User: The target is a bacterial DUF2769 domain-containing protein: MAVKPIPFNTETVMKCQCTKCPVQADSACVKGKMSGMKAAMMKNPLQKEDVPGMYCSTGRATCGDTDFSKMCICMTCPIWEEYKLAEGKPMGYFCRDGASM
The starting binder is an antibody Fv: VH: EVQLVESGGGLVQPGRSLRLSCTASGFTLTDYFIDWVRQAPGKGLEWVAEISTVYFASHTEYAESVKGRFTISRDDSKSIVYLQMNSLRTEDTALYYCTRWSLIIDGTTNNVVMDVWGKGTTVTVSS VL: DIQMTQSPSSVSASVGDRVTITCRASQSIGDFLNWYQQKPGKAPKLLIYKASKLESGVPSRFSGSGSGTDFTLTISSLQPEDFASYFCQQFDGAFVTFGGGTKVEME

This is the structural model for those sequences.
Amino acid sequence: MAVKPIPFNTETVMKCQCTKCPVQADSACVKGKMSGMKAAMMKNPLQKEDVPGMYCSTGRATCGDTDFSKMCICMTCPIWEEYKLAEGKPMGYFCRDGASM
Amino acid sequence: EVQLVESGGGLVQPGRSLRLSCTASGFTLTDYFIDWVRQAPGKGLEWVAEISTVYFASHTEYAESVKGRFTISRDDSKSIVYLQMNSLRTEDTALYYCTRWSLIIDGTTNNVVMDVWGKGTTVTVSS
Amino acid sequence: DIQMTQSPSSVSASVGDRVTITCRASQSIGDFLNWYQQKPGKAPKLLIYKASKLESGVPSRFSGSGSGTDFTLTISSLQPEDFASYFCQQFDGAFVTFGGGTKVEME
């Protein structure tokens, strides 16, 4: 369980490393969302379905063509350290298993 | 202070290649979306290509008219964005601008605009 | 792709005239529309962002309105420095599209 809530906003999206994650690297769905990121960042509030990241806050990825056989890099993300995600569940693969609790 | 300077334009024959450079100064290049926009003589503005920030994995996008022929890339250590233009056609003749998307914060809203432009570099494709 | 139809392509006007320029998107783009001014030999300069918000330093005679598919740029009283070309720009989705431009010229 995370010690404090993980906000879903511009600041946390800019810290998120999911866009660099091998799990998402070959997903056409993720690439489509990447193309729309300028527009997504203008919305207030941000829409979780527009952003291919922050799954530790928002829950499972909606893109279905990710590859969970690839290495998860959640533990290298600034969000991991700042929000103490090692103390919660799951212990990575938030894109597959859902938000940190 | 904040500047973009294009270079590498010139006269080339159809079917040939040319690489444009966009040198950034006064800001951290990798934190911004950088686009190429072209303007044929006496015509309007046409978006060409974009490279995203490092936070979005430097994702690239292309206008349909140049997809497969042009490649946008970035050399982070030199603060340069490139446009590699292959298989050039006469309709690629234009003044090529490099431009930066910038964030305008207006109260609680985020707004993105192309606010920094270079002077452009001219590409003429002619036999 | 989202197409932008800008009209008129040119307008002849005198100092003091009200000038209206329109852009129509082929599908709804919300308010994700910017307006740029371009003087001959110069790069475009931002005038209006998010359909209706004035960029810092832009005179109040410029205004923008609209949302969805229909957008308008208005110059309430044309000044000599306003003879230029004007472009709308959409950026909703993957691609960026400019309108074809409107040249505002001295009558």
Where do they meet?

Model: At a mostly helical site, where M14, M34, M37, M41 and M42 offer hydrophobic surface among polar residues such as T19, K20, S35 and K38. Target residues have no prefix, binder residues carry H: or L: for the heavy or light chain, and numbering is sequential along each chain. CDR-H2 covers M14, T19 and M34, several heavy-chain residues surround K38, and CDR-H3 joins the light chain at M42. All structures and outcomes here are computed predictions, untested by experiment.

User: H:F33, in CDR-H1, rests against K38. Would H:F33W strengthen how the binder grips the target?

Model: Yes, it is predicted to strengthen binding. Tryptophan keeps the same partner, and its larger ring probably covers more of the lysine's hydrocarbon stem. This variant becomes the parent sequence, the best design so far and the base for further changes.

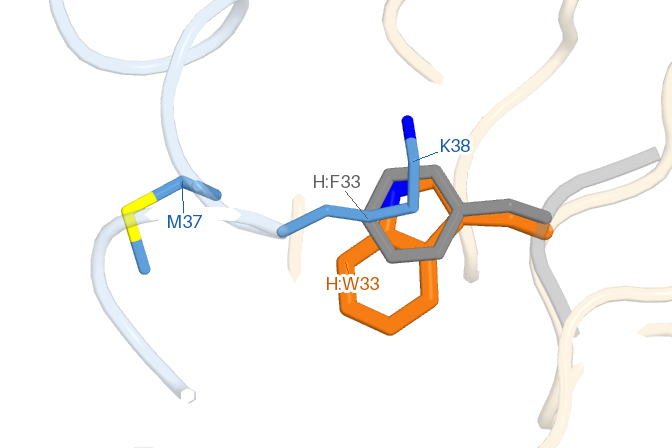
H:F33W beside M37 and K38, with the old side chain gray, the new one orange and target residues blue. Only one of the repeated predictions is pictured each time, with dashes for its possible hydrogen bonds; the description keeps to bonds found in a majority of the models.

User: H:E50 in CDR-H2 forms a salt bridge with K38, and H:V112 in CDR-H3 touches K38 and M42. Does H:E50H/H:V112L compromise recognition of the target?

Model: Yes, predicted recognition is severely compromised. The model cannot place the binder reliably, so the new contacts are unknown. Losing the negative charge beside K38 is a plausible cause, but crowding by leucine could also contribute.

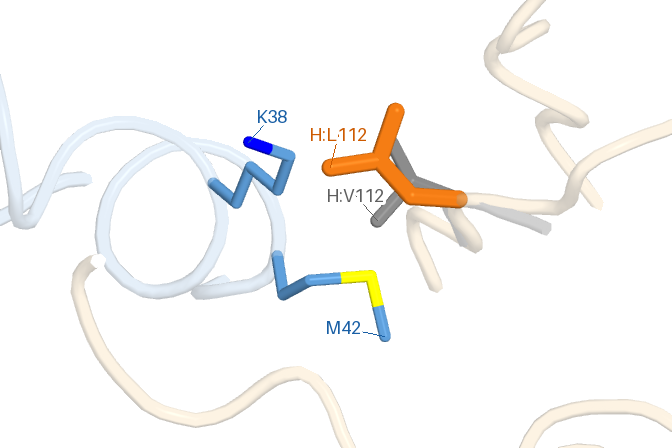
H:V112L with the target's K38 and M42.

User: The parent's H:W33 lies along K38. Does H:W33Q render the binder less effective at binding the target?

Model: Yes, far less effective in the prediction, with no dependable bound arrangement. Glutamine is flexible and polar, and it probably cannot replace the broad surface that an aromatic ring offers the lysine.

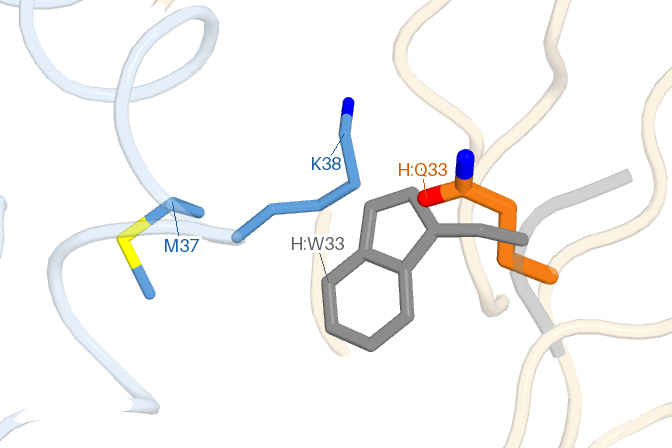
H:W33Q with the target's M37 and K38.

User: While H:W33 meets K38, L:F91 in CDR-L3 contacts M42 and L:D92 grazes A39. Suppose H:W33Y/L:F91V/L:D92S were introduced. What would happen to binding?

Model: It would be expected to weaken. Each new residue keeps its predecessor's partner, but L:K50 loses contact with M42. Smaller side chains may cover K38 and M42 less fully, though the blame cannot be assigned to one change.

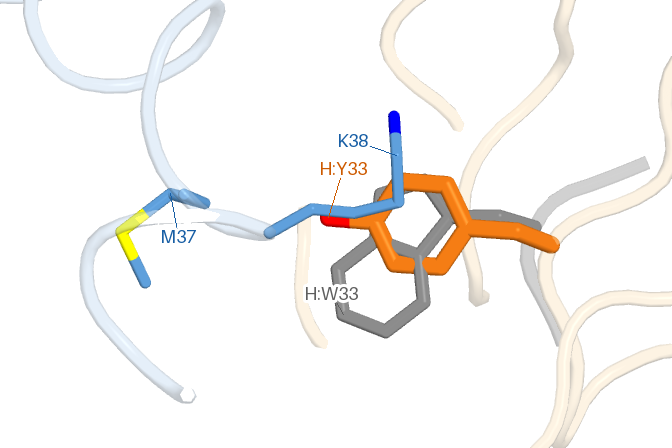
H:W33Y near the target's M37 and K38.

User: H:V54, in CDR-H2, only brushes K20. Is H:V54K a neutral change as far as binding goes?

Model: Yes, it is predicted to be neutral. The new lysine also makes only marginal contact with K20, so the like charges can probably stay apart. The parent keeps valine.

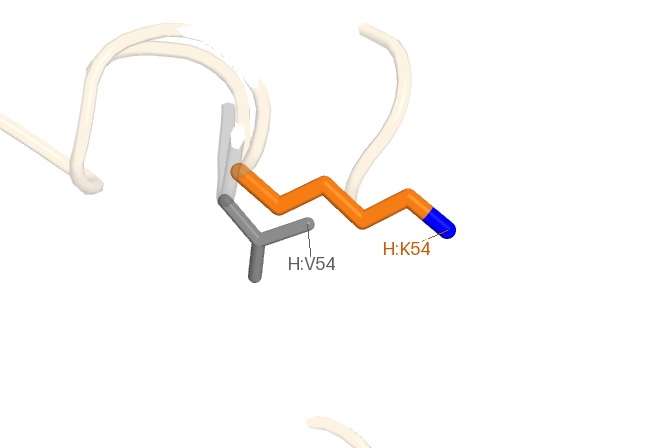
H:V54K, with no target residue close enough to be drawn.

User: L:G93, in CDR-L3, skims S35, G36 and A39. Claim: the L:G93T variant and the parent sequence bind the target about equally. True or false?

Model: True, about equally, as modelled. Threonine makes no lasting target contact, which suggests that glycine's faint contacts contribute little. The change is not kept.

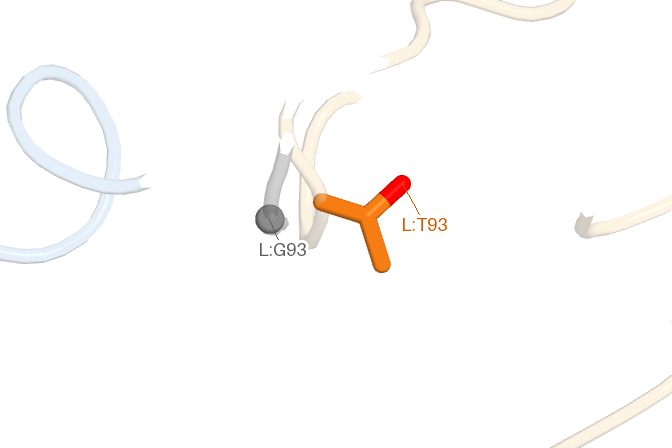
L:G93T, with no target residue near enough to show.

User: Next to H:V54 and its slight contact with K20, H:Y55 leans on M14 and makes a backbone hydrogen bond to T19. Would H:V54D/H:Y55N strengthen the grip?

Model: Yes, computed binding strengthens, and both changes enter the parent sequence. Aspartate forms a salt bridge with K20. Asparagine retains the tyrosine's contacts and adds a hydrogen bond to the M14 backbone. The complementary charge, the compact amide or both could explain the gain.

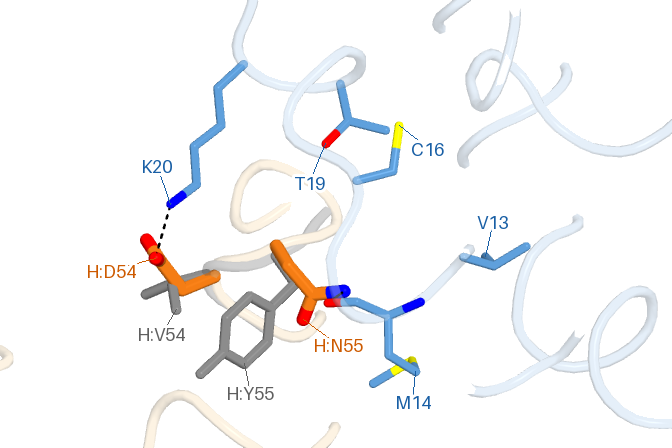
H:V54D/H:Y55N with the target's V13, M14, C16, T19 and K20.

User: H:I105, in CDR-H3, has no stable contact with the target. Does H:I105L compromise recognition?

Model: No, predicted recognition is unaffected. Leucine does not engage the target either, so this conservative swap probably has little to alter. Isoleucine stays.

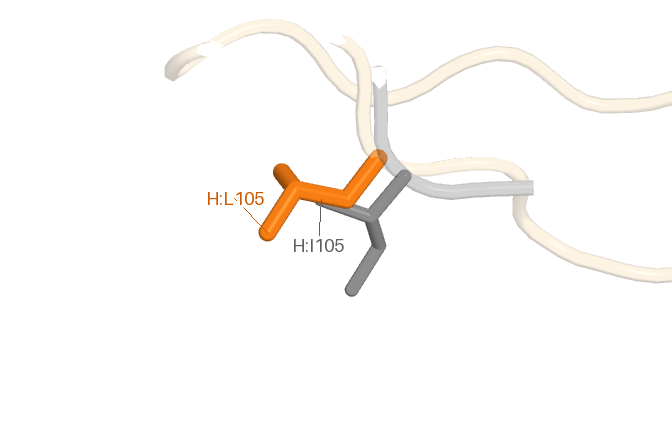
H:I105L, with no target residue within drawing range.

User: H:F56 in CDR-H2 nestles among V13, M14, M34 and M37, and H:W101 in CDR-H3 presses on K38. Does H:F56V/H:W101Q render the binder less effective?

Model: Yes, less effective, according to the model. Valine reaches only M34 and M37, while glutamine hydrogen-bonds to K38. Elsewhere, H:W33 picks up M41 and H:I105 picks up T10, but L:F32 loses A39. Underfilling the hydrophobic patch is a likely cost, although the glutamine may matter too.

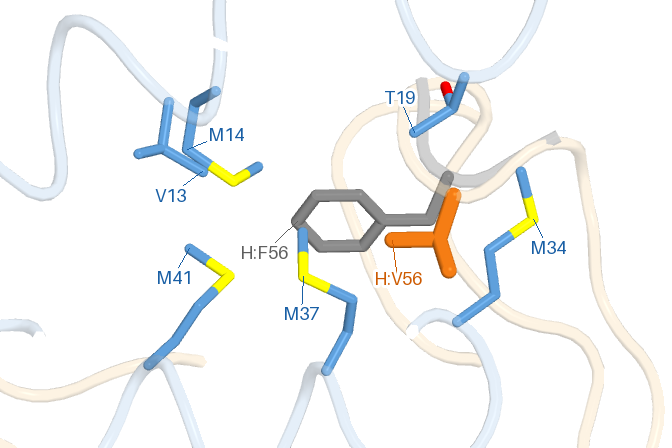
H:F56V amid the target's V13, M14, T19, M34, M37 and M41.

User: H:A57 in CDR-H2 touches T19, H:N110 in CDR-H3 hydrogen-bonds to T10 and the M41 backbone, and L:F32 in CDR-L1 contacts A39 and M42. Suppose H:A57V/H:N110H/L:F32Y were introduced. What would happen to binding?

Model: It would be expected to improve, and this variant becomes the parent sequence. Valine fits against T19, K20 and M34 and makes a backbone hydrogen bond to T19. Histidine gives up T10, keeps the M41 bond and meets M42, while tyrosine retains only M42.

The surroundings adjust too. H:W33 reaches M37, H:T53 reaches M14, H:D54 trades its K20 salt bridge for a backbone hydrogen bond, and H:N55 loses its hydrogen bonds to M14 and T19. Fuller packing may outweigh the lost polar contacts, but this variant cannot single out one change.

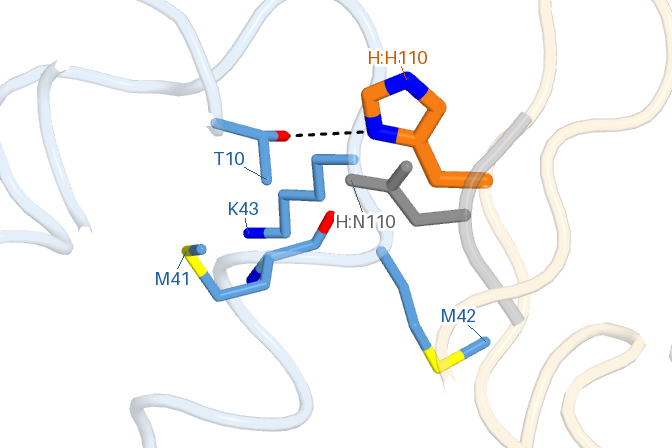
H:N110H with the target's T10, M41, M42 and K43.

User: H:T53 in CDR-H2 now sits against M14, while H:L29 in CDR-H1 has no persistent target contact. Is H:L29V/H:T53P neutral for binding?

Model: No, it is predicted to be strongly detrimental. Valine remains out of contact, proline only grazes M14, and H:N55's packing on M14 and H:V57's bond to T19 disappear. H:D54 and H:N55 revert to their earlier polar contacts. Proline's rigid backbone may distort CDR-H2, or valine may alter the support beneath the loops.

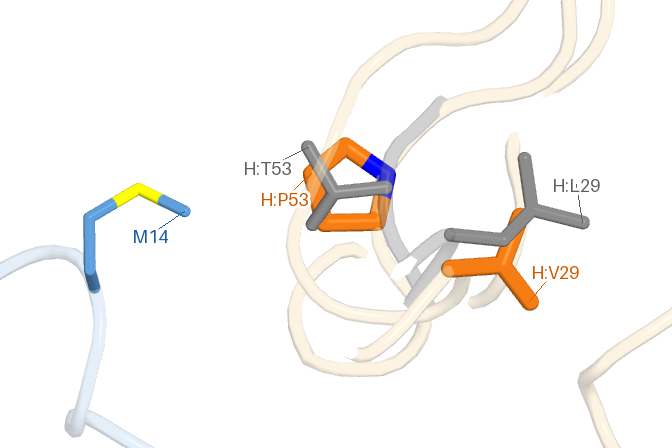
H:L29V/H:T53P with the target's M14.

User: In CDR-H3, H:G107 has no regular target partner and H:N111 just brushes M42. Claim: the H:G107T/H:N111S variant and the parent sequence bind about equally. True or false?

Model: True, their computed binding is similar, and the parent stands. Threonine finds no partner and serine still brushes M42. H:T108 loses its backbone hydrogen bond to N44, suggesting that this bond is dispensable.

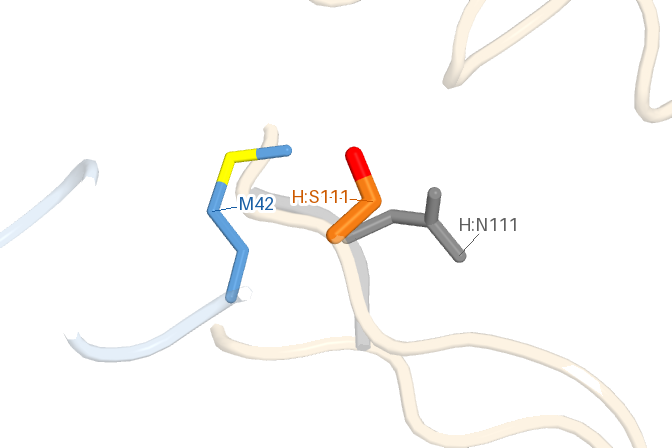
H:N111S beside the target's M42.

User: H:V57 engages T19, K20 and M34, and L:G93 lightly touches S35 and A39. Would H:V57A/L:G93K strengthen the grip?

Model: No, it weakens the predicted grip. Lysine meets G36, but alanine keeps only its packing against T19. H:T53 loses M14 and H:F56 loses M34, while H:D54 and H:N55 return to their earlier polar contacts. Valine's branched side chain may help seat CDR-H2, though a penalty from the lysine cannot be excluded.

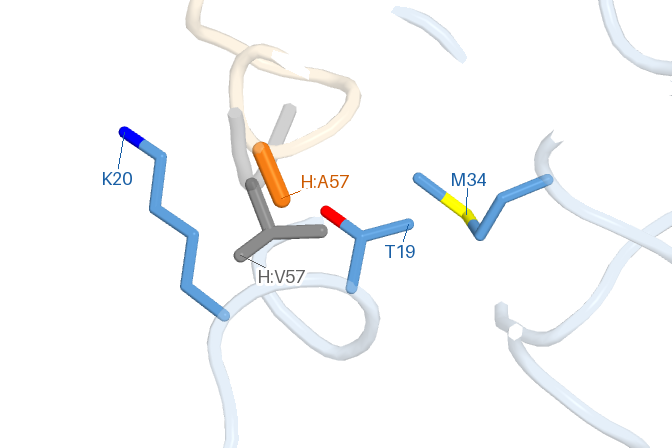
H:V57A with the target's T19, K20 and M34.

User: H:W101 flanks K38, and H:D106, also in CDR-H3, makes no consistent target contact. Does H:W101E/H:D106G compromise recognition?

Model: No, modelled recognition is essentially unaffected, and neither change is kept. Glutamate still lies against K38 and adds a salt bridge, perhaps compensating for the missing ring, while glycine has no partner. Contacts appear from H:F56 to M41, H:I105 to T10 and H:G107 to N44, but H:W33 loses M37 and H:H110 loses its M41 bond.

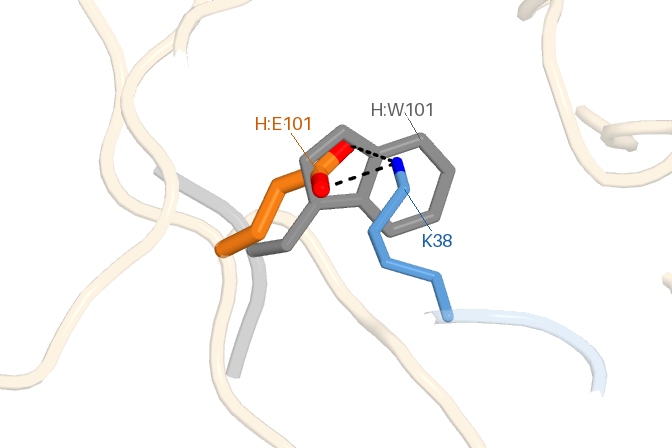
H:W101E beside the target's K38.

User: H:V57 holds T19, K20 and M34, H:T109 in CDR-H3 grazes N44, and L:F91 rests on M42. Does H:V57A/H:T109S/L:F91I render the binder less effective?

Model: Yes, it is predicted to be far less effective. Alanine hardly reaches T19 and K20, serine has no lasting contact, and isoleucine still meets M42. H:T53 loses M14, H:H59 stops packing against S35, and H:D54 and H:N55 again resume their earlier polar contacts. Loosening CDR-H2 while removing a ring from M42 may hurt both ends of the interface.

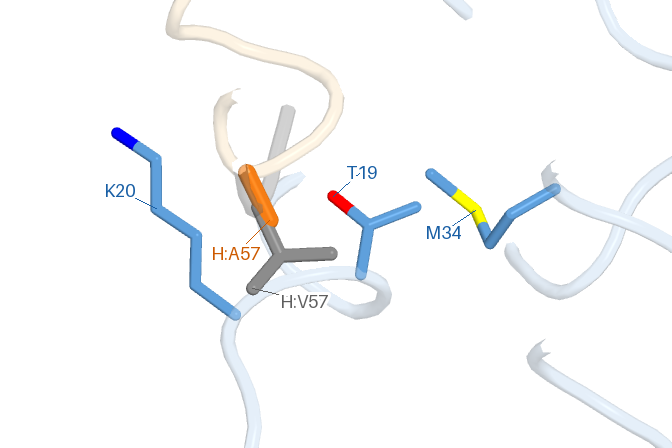
H:V57A near the target's T19, K20 and M34.

User: H:N55 lies against M14. Suppose H:N55Y restored the starting residue. What would happen to binding?

Model: It would be expected to weaken sharply. Tyrosine contacts M14 and C16, hydrogen-bonds to the C16 backbone and makes a backbone hydrogen bond to T19, none of which explains the drop. However, H:W33 loses M37, H:T53 loses M14, and H:D54 exchanges its backbone bond to K20 for the salt bridge. The bulky ring may gain its contacts by displacing its neighbors.

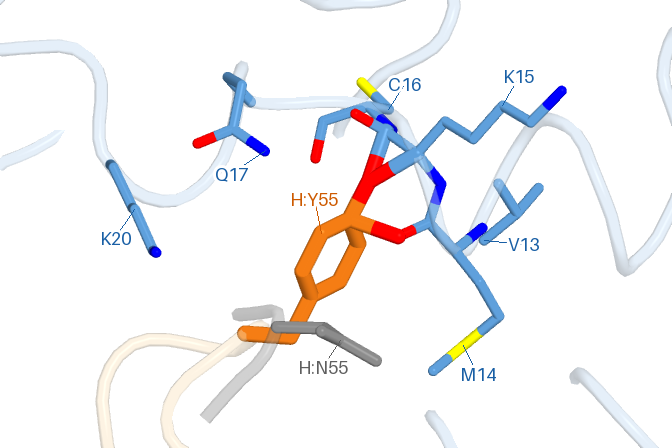
H:N55Y with the target's V13, M14, K15, C16, Q17 and K20.

User: Which design is best overall?

Model: The one carrying H:F33W/H:V54D/H:Y55N/H:A57V/H:N110H/L:F32Y: VH: EVQLVESGGGLVQPGRSLRLSCTASGFTLTDYWIDWVRQAPGKGLEWVAEISTDNFVSHTEYAESVKGRFTISRDDSKSIVYLQMNSLRTEDTALYYCTRWSLIIDGTTHNVVMDVWGKGTTVTVSS VL: DIQMTQSPSSVSASVGDRVTITCRASQSIGDYLNWYQQKPGKAPKLLIYKASKLESGVPSRFSGSGSGTDFTLTISSLQPEDFASYFCQQFDGAFVTFGGGTKVEME
It is predicted to bind far better than the starting antibody, with moderate confidence in the modelled interface.

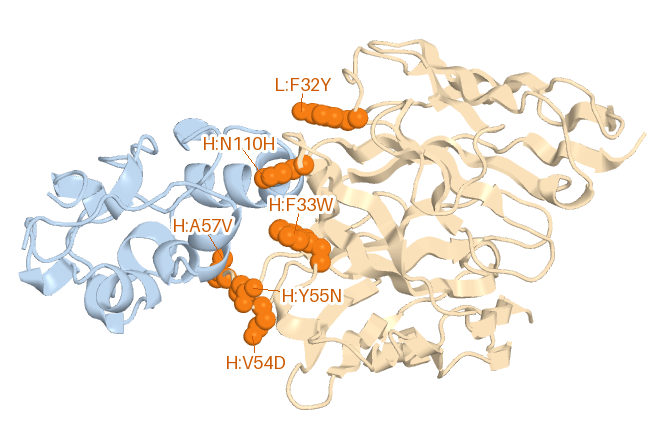
The whole final complex, with the target pale blue, the binder pale orange and side chains that differ from the start as orange spheres.

User: What does this target want from a binder?

Model: Around K38, the predictions favor a large aromatic ring and a nearby acid. H:W33 outperforms phenylalanine and, by a wide margin, glutamine. H:E50 supplies the salt bridge, and H:W101 can give way to glutamate, at least alongside H:D106G.

Across M14, T19, K20 and M34, they favor a closely seated CDR-H2, with small H:T53, H:D54 bonded to K20, compact H:N55, aromatic H:F56 and branched H:V57. Nearby, polar H:H59 and H:E61 hydrogen-bond to S35, though neither is varied. At M42, the favored design offers the rings of H:H110, L:Y32 and L:F91, together with hydrophobic H:V112.

The predictions argue against tyrosine in place of H:N55. Less certainly, because the evidence comes from combined changes, they disfavor proline at H:T53, removing the H:E50 charge, and shrinking H:F56, H:V57 or L:F91. Changes confined to the fringe do little. Overall, they favor preserving the packing of the whole loop over adding individual polar bonds, since the K20 salt bridge reappears in several variants with weaker predicted binding.